A single tryptophan sits among the phenylalanines and tyrosines lining a largely helical site on the target, the N-terminal part of a putative phage-related integrase from Listeria. All structures and binding outcomes here were computed, not measured.

Target sequence: MANIVKTETGWKYRVSYKEAGKYKVKSKSGFPTKKQALLAASEMEDKLHRGVDINAGEANFVETFKEWYTTFRKQKKSIENDKHYDYAIKFCEKYFVGLKINDVNRTTYQKAINEFAKTHAKETTRKRHVYVRTRHLIKTN

Starting minibinder, 63 residues: MDWFEEAIDYQEENGPEEAKDLIREAREEYRKYRDSSASRPEKIMAIVKGVILLVAAFLVANQ

Predicted complex (target, then binder):
């Protein structure tokens, strides 16, 4: 639904849409005429309607994996492999909570590693080489 | 996605032997992600599974 209003800078549209169960608004202003704002709003609505493929990466990361794991994978693996996945899921529940799949990137991964290291900094020194090298790779870019 | 391959390469070369199976699985998911014939949902799941495997390998290295 597009809402067109006149503003100090011209004309503005607001297009409401629903994404991952939440209402969101896309807006743009500065159009010289109402007709131009209406056309731009229609184009935006068309993009949002066609955005199903774009939204695939908008799903919650942790929930997507847990749904797949419990539905399709857990019943086919040995108990040993389940342990590794359980630990990884718990890590992600703590450090990736609320992140969309598209939000998991170099920066968010590095932040998670850094926060994990803070809470385990007083443990053993023999484990530090893996996380230090990952940090250095990000820094050199 | 460059960061993902870099992390896999680093852990494969420098990580403990106990993590090698996890890293191998993560590289397989990266390959699925790069497959030009893979559907969008398949690529998305490859990203999710690959990241989880990378995290699992990291945790094994930091036990």
């Amino acid at each position: 639904m597009a809402n067109i209003v006149k503003t100090e800078t011209g004309w503005k549209y607001r297009v409401s849409y629903k994404e991952a169960g939440k209402y969101k608004v896309k807006s743009k202003s500065g159009f010289p005429t109402k007709k131009q704002a209406l056309l731009a709003a229609s184009e935006m609505e068309d993009k949002l309607h066609r955005g199903v493929d774009i939204n695939a990466g908008e799903a919650n990361f942790v929930e997507t994996f847990k749904e797949w794991y419990t539905t399709f994978r857990k019943q086919k693996k040995s108990i040993e492999n389940d342990k590794h996945y359980d630990y990884a899921i718990k890590f992600c529940e703590k450090y990736f909570v609320g992140l969309k799949i598209n939000d998991v990137n170099r920066t968010t991964y590095q932040k998670a590693i850094n926060e994990f290291a803070k809470t385990h900094a007083k443990e053993t020194t023999r484990k530090r080489h893996v996380y230090v090298r990952t940090r250095h790779l990000i820094k050199t870019n | 996605m460059d960061w993902f391959e870099e992390a896999i390469d680093y852990q494969e070369e420098n990580g403990p032997e106990e993590a090698k199976d996890l890293i191998r699985e993560a590289r397989e998911e990266y390959r699925k992600y790069r497959d030009s014939s893979a559907s969008r949902p398949e690529k998305i799941m490859a990203i999710v599974k690959g990241v989880i495997l990378l995290v699992a390998a990291f945790l094994v290295a930091n036990q």

The binder made most of its contacts through helix 3. Each step applied its replacements to the best design so far.

Step 1 was L53->Y + L54->I, changing helix 3 leucines that rested on target Y85 and Y109, respectively. The modelled interaction got weaker, and the pair was dropped. Both new residues kept those partners, but the binder shifted and its E25 lost a salt bridge to target R73. The altered shapes may have fitted only at the expense of contacts elsewhere.

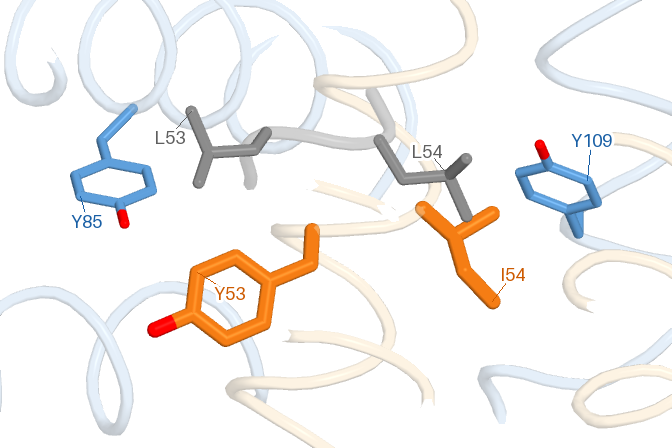
L53->Y + L54->I beside target Y85 and Y109, with old side chains gray, new ones orange and target residues blue. Throughout, dashed lines are the polar contacts of just the one model drawn; the text goes by what most predictions agree on, which may be fewer bonds.

Step 2 tried D2->F + L59->I. In helix 1, D2 grazed target R106; in helix 3, L59 lay against target Y87, F91 and F116. Predicted binding weakened. F2 found no steady partner and I59 lost target F116, perhaps because isoleucine branches closer to the backbone and spans that aromatic cluster poorly.

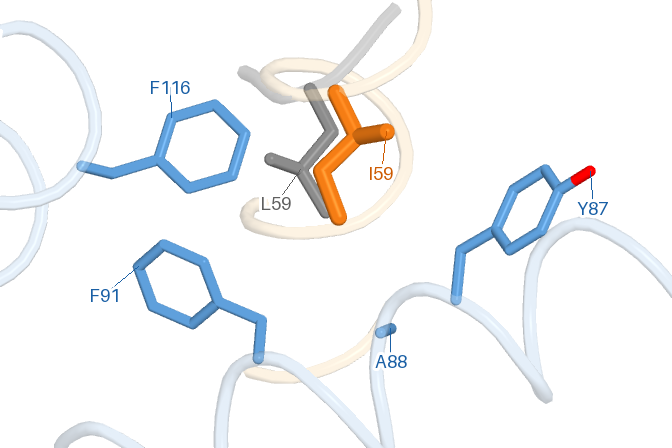
L59->I among target Y87, F91 and F116.

Step 3 combined D21->R + I52->G. D21 in helix 2 had no lasting target contact, whereas I52 in helix 3 nestled among target F61, F65, Y85 and C92. The modelled interaction grew stronger, and both replacements were carried forward. R21 also lacked a partner, G52 only brushed the target, and binder V48 gained target T64. Removing bulk may have let the helix settle, although neither replacement was tested alone.

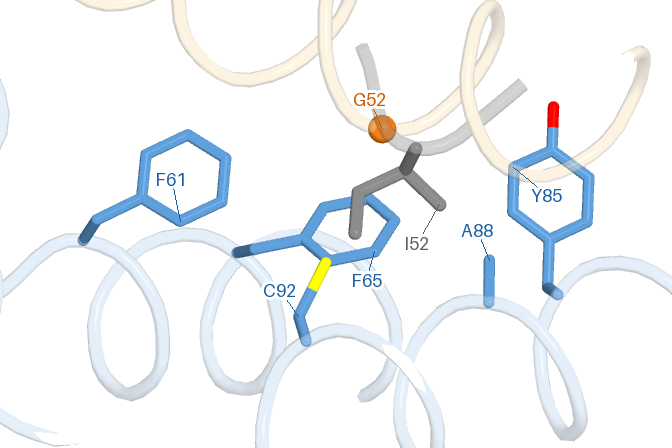
I52->G facing target F61, F65, Y85 and C92.

Step 4 introduced W3->Y + P41->D. W3 in helix 1 lay across target N105, R106 and Y109, while P41 in helix 3 skimmed target D53. The modelled interaction became far weaker. The binder could not be placed reliably, so its new contacts were unknown. A smaller ring and repulsion from target D53 were both plausible causes.

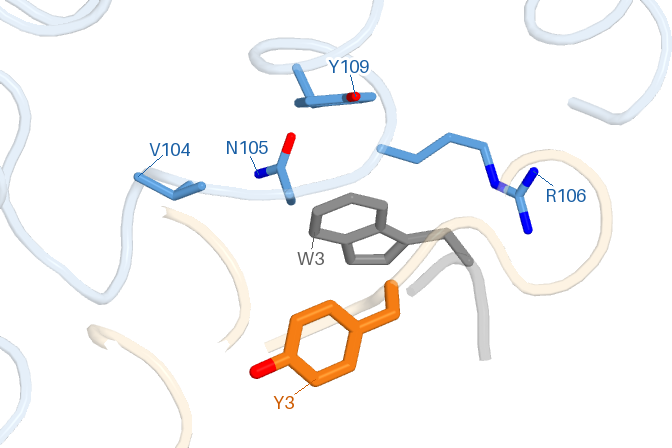
W3->Y laid onto the earlier design's pose, near target N105, R106 and Y109.

Step 5, M45->L + V51->A, lay within helix 3, where M45 touched target T64 and W68 and V51 touched target F61 and V104. Predicted binding fell sharply. The binder moved, with L45 keeping only target W68 and A51 only target F61. The shorter side chains probably left hydrophobic surface poorly covered.

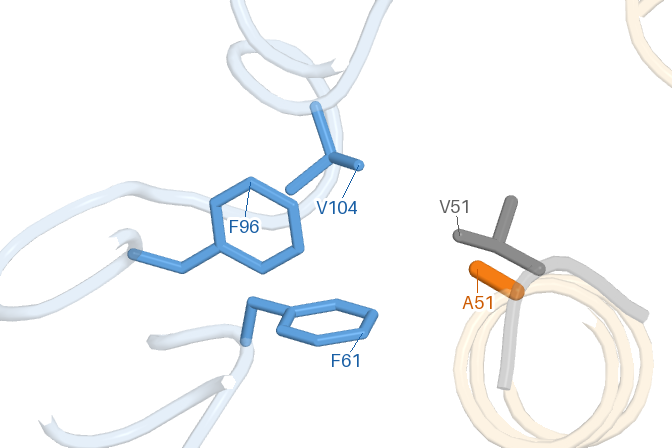
V51->A near target F61, F96 and V104.

Step 6 made R21->D + N62->L. R21 had no steady partner, and N62, ending helix 3, lightly touched target F116 and V130. The result was a weaker modelled interaction. D21 remained unengaged, while L62 met target F116 and made a backbone hydrogen bond to target K127. These added contacts did not explain the decline.

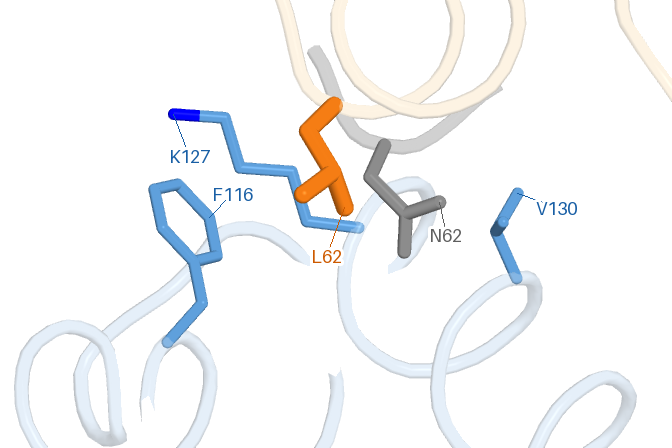
N62->L beside target F116, K127 and V130.

Step 7 paired P16->Y + R40->K. P16 sat in a loop without steady target contact; R40, early in helix 3, leaned on target D53. The modelled interaction weakened. In a shifted pose, Y16 just reached target R126 and K40 had no partner, suggesting that lysine could not reproduce the contact of arginine's broader tip.

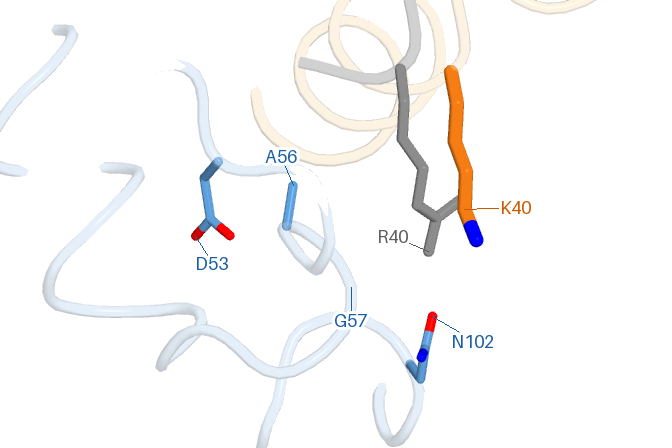
R40->K near target D53, A56 and N102.

Step 8 tested E25->K + L59->F. E25 in helix 2 formed a salt bridge with target R73 and a hydrogen bond with target Y85, and L59 occupied its aromatic cluster. Predicted binding was much weaker. The binder shifted, K25 put positive charge beside target R73, and F59 lost target F91. Repulsion and an oversized ring could both have contributed.

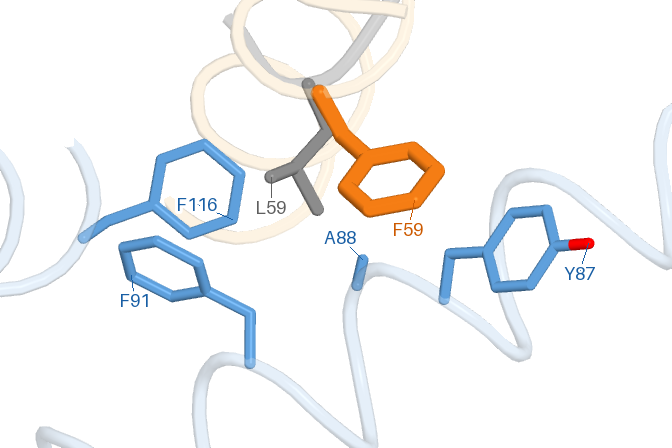
L59->F among target Y87, F91 and F116.

Step 9 was R40->E + I47->K in helix 3, where R40 contacted target D53 and I47 scarcely reached target I101. The modelled interaction strengthened, making this the best design so far. The pose changed, with E40 against target V52 and binder I44 gaining target G57. Binder K47 lay along target V104 and hydrogen-bonded to the backbone of target I101 and V104. Lysine's greasy stem and hydrogen-donating tip seemed suited to this spot, but the credit belonged to the pair.

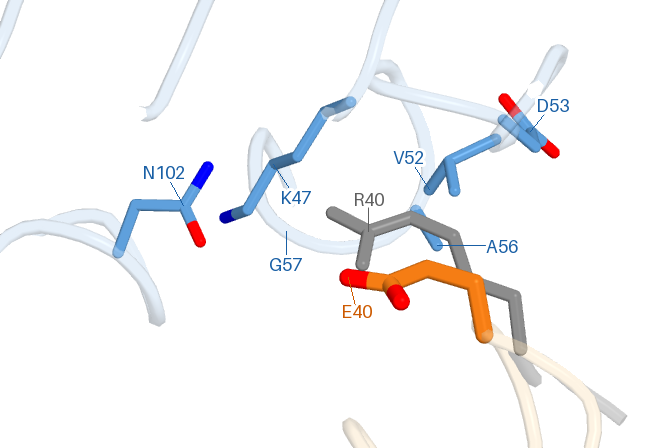
R40->E near target V52, D53 and G57.

Step 10 applied K49->R + F58->L in helix 3. K49 ran along target W68, and F58 contacted target I113, F116 and Y131. The modelled interaction lost strength. R49 kept target W68, but L58 retained only target I113, so losing the ring's aromatic contacts looked the likelier cause.

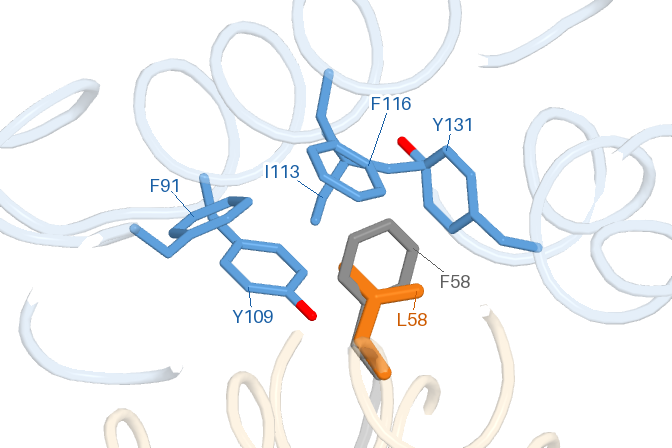
F58->L facing target I113, F116 and Y131.

Step 11 tried V48->I + F58->Y. V48, midway along helix 3, sat among target F61, T64, F65 and I101, and F58 against target I113, F116 and Y131. A far weaker modelled interaction followed. I48 kept its partners, Y58 traded target Y131 for T134, and binder I44, M45 and V55 each lost contact with part of the site. Extra bulk in snug spaces may have disturbed the fit along the helix.

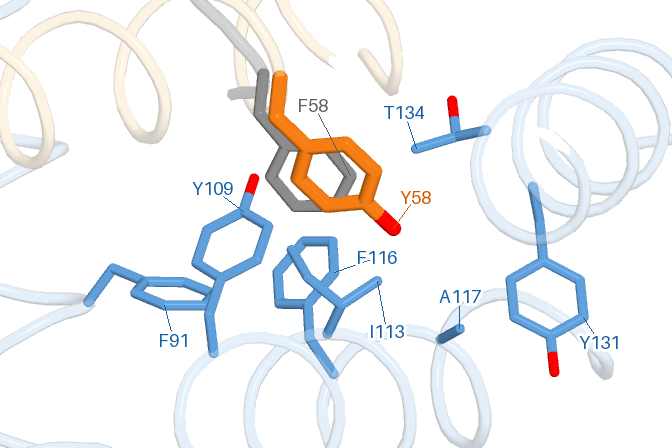
F58->Y with target I113, F116, Y131 and T134.

Step 12 brought L22->Y + V51->I. L22 in helix 2 touched target H84, and V51 touched target F61 and V104. Predicted binding was essentially unchanged, and neither replacement was kept. Y22 added a hydrogen bond to target H84 and contact with target Y85. I51 held its partners, but binder K47 no longer lay along target V104, possibly offsetting the gains.

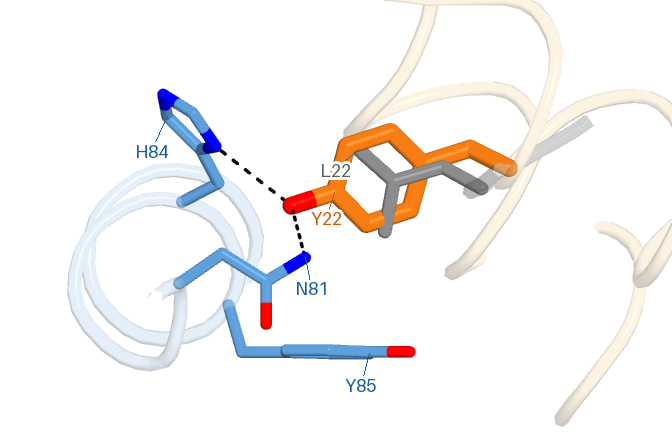
L22->Y beside target H84 and Y85.

Step 13 combined M45->L + L53->S, where M45 covered target T64 and W68 and L53 met target Y85. The modelled interaction held about level, so the best design so far stood. L45 had no steady contact, while S53 hydrogen-bonded to target Y85, perhaps compensating. This tolerance of L45 cast suspicion on V51->A in step 5, though the backgrounds differed.

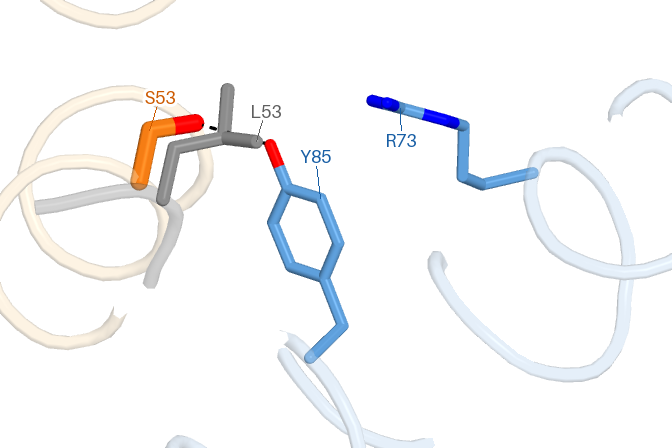
L53->S near target R73 and Y85.

Step 14 was L22->Y + V55->I. L22 rested on target H84, and V55 in helix 3 on target A88, F91 and C92. Little changed in predicted strength, and the pair was set aside. Y22 repeated its step 12 contacts, and I55 exchanged target C92 for F96. The added hydrogen bond again brought no evident net benefit.

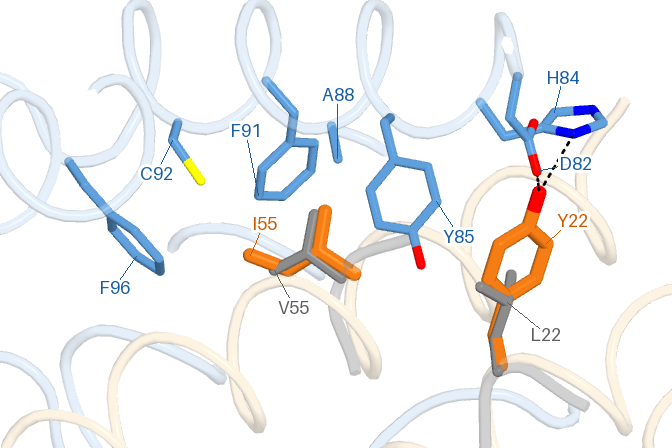
L22->Y + V55->I with target H84, Y85, F91, C92 and F96.

Step 15 made Y10->E + N62->L. Y10 in helix 1 leaned on target R133, and N62 now met target F116 and Y131. The modelled interaction came out weaker. Yet E10 formed a salt bridge with target R133, and L62 added target K127 and V130. The contacts offered no explanation, although L62 had also accompanied the decline in step 6.

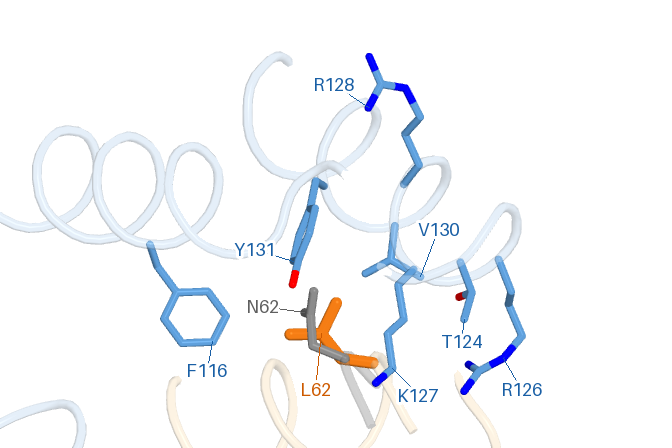
N62->L among target F116, K127, V130 and Y131.

Step 16 tested K49->P + F58->L, replacing the lysine on target W68 and the ring against target I113, F116 and Y131. Predicted binding got weaker. P49 still touched target W68, but binder M45 lost it, and L58 again reached only target I113. Proline may have strained the helix, though the resemblance to step 10 implicated the missing ring.

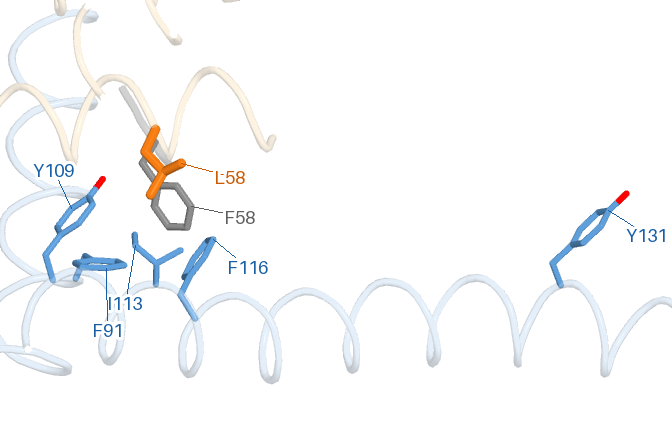
F58->L beside target I113, F116 and Y131.

Step 17 paired Y10->E + K49->V, at positions contacting target R133 and W68, respectively. The modelled interaction stayed about the same, and the replacements were not adopted. V49 kept target W68, suggesting that nonpolar contact sufficed there. E10 had no steady partner this time, so its earlier salt bridge looked unreliable, and its tolerance here pointed toward N62->L as the cost in step 15.

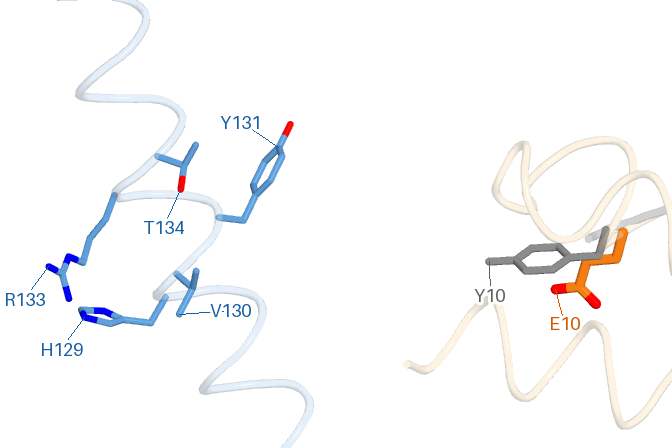
Y10->E near target H129, V130 and R133.

The best design overall carried D21->R + R40->E + I47->K + I52->G, with a confidently predicted interface and a far stronger modelled interaction than the start.

Final sequence: MDWFEEAIDYQEENGPEEAKRLIREAREEYRKYRDSSASEPEKIMAKVKGVGLLVAAFLVANQ

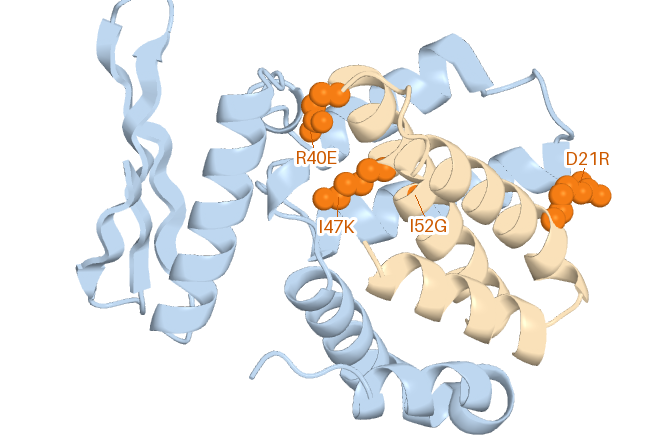
The whole final complex, with the target pale blue, the binder pale orange and side chains differing from the start as orange spheres.

The predictions favored a mostly hydrophobic helix 3, with binder I44, V48, V51, L54, V55, F58 and L59 carrying the interface. As replacements came in pairs, individual preferences remained inferences: phenylalanine at 58 for target I113, F116 and Y131, leucine at 59 for target Y87, F91 and F116, valine at 48, and valine or isoleucine at 51. Gains came with glycine at 52 alongside arginine at 21, and with a lysine at 47 reaching the target backbone alongside glutamate at 40. Around this core, the favored binder kept W3 against target N105, R106 and Y109, and an acidic E25 opposite target R73.

Binder positions 10, 22, 45, 49 and 55 each tolerated some change, as did 53 with serine. The predictions argued against variants with added bulk at 48 and 58 together, leucine at 58 or 62, isoleucine or phenylalanine at 59, alanine at 51, or positive charge at 25. Extra contacts alone did not reliably strengthen the modelled interaction.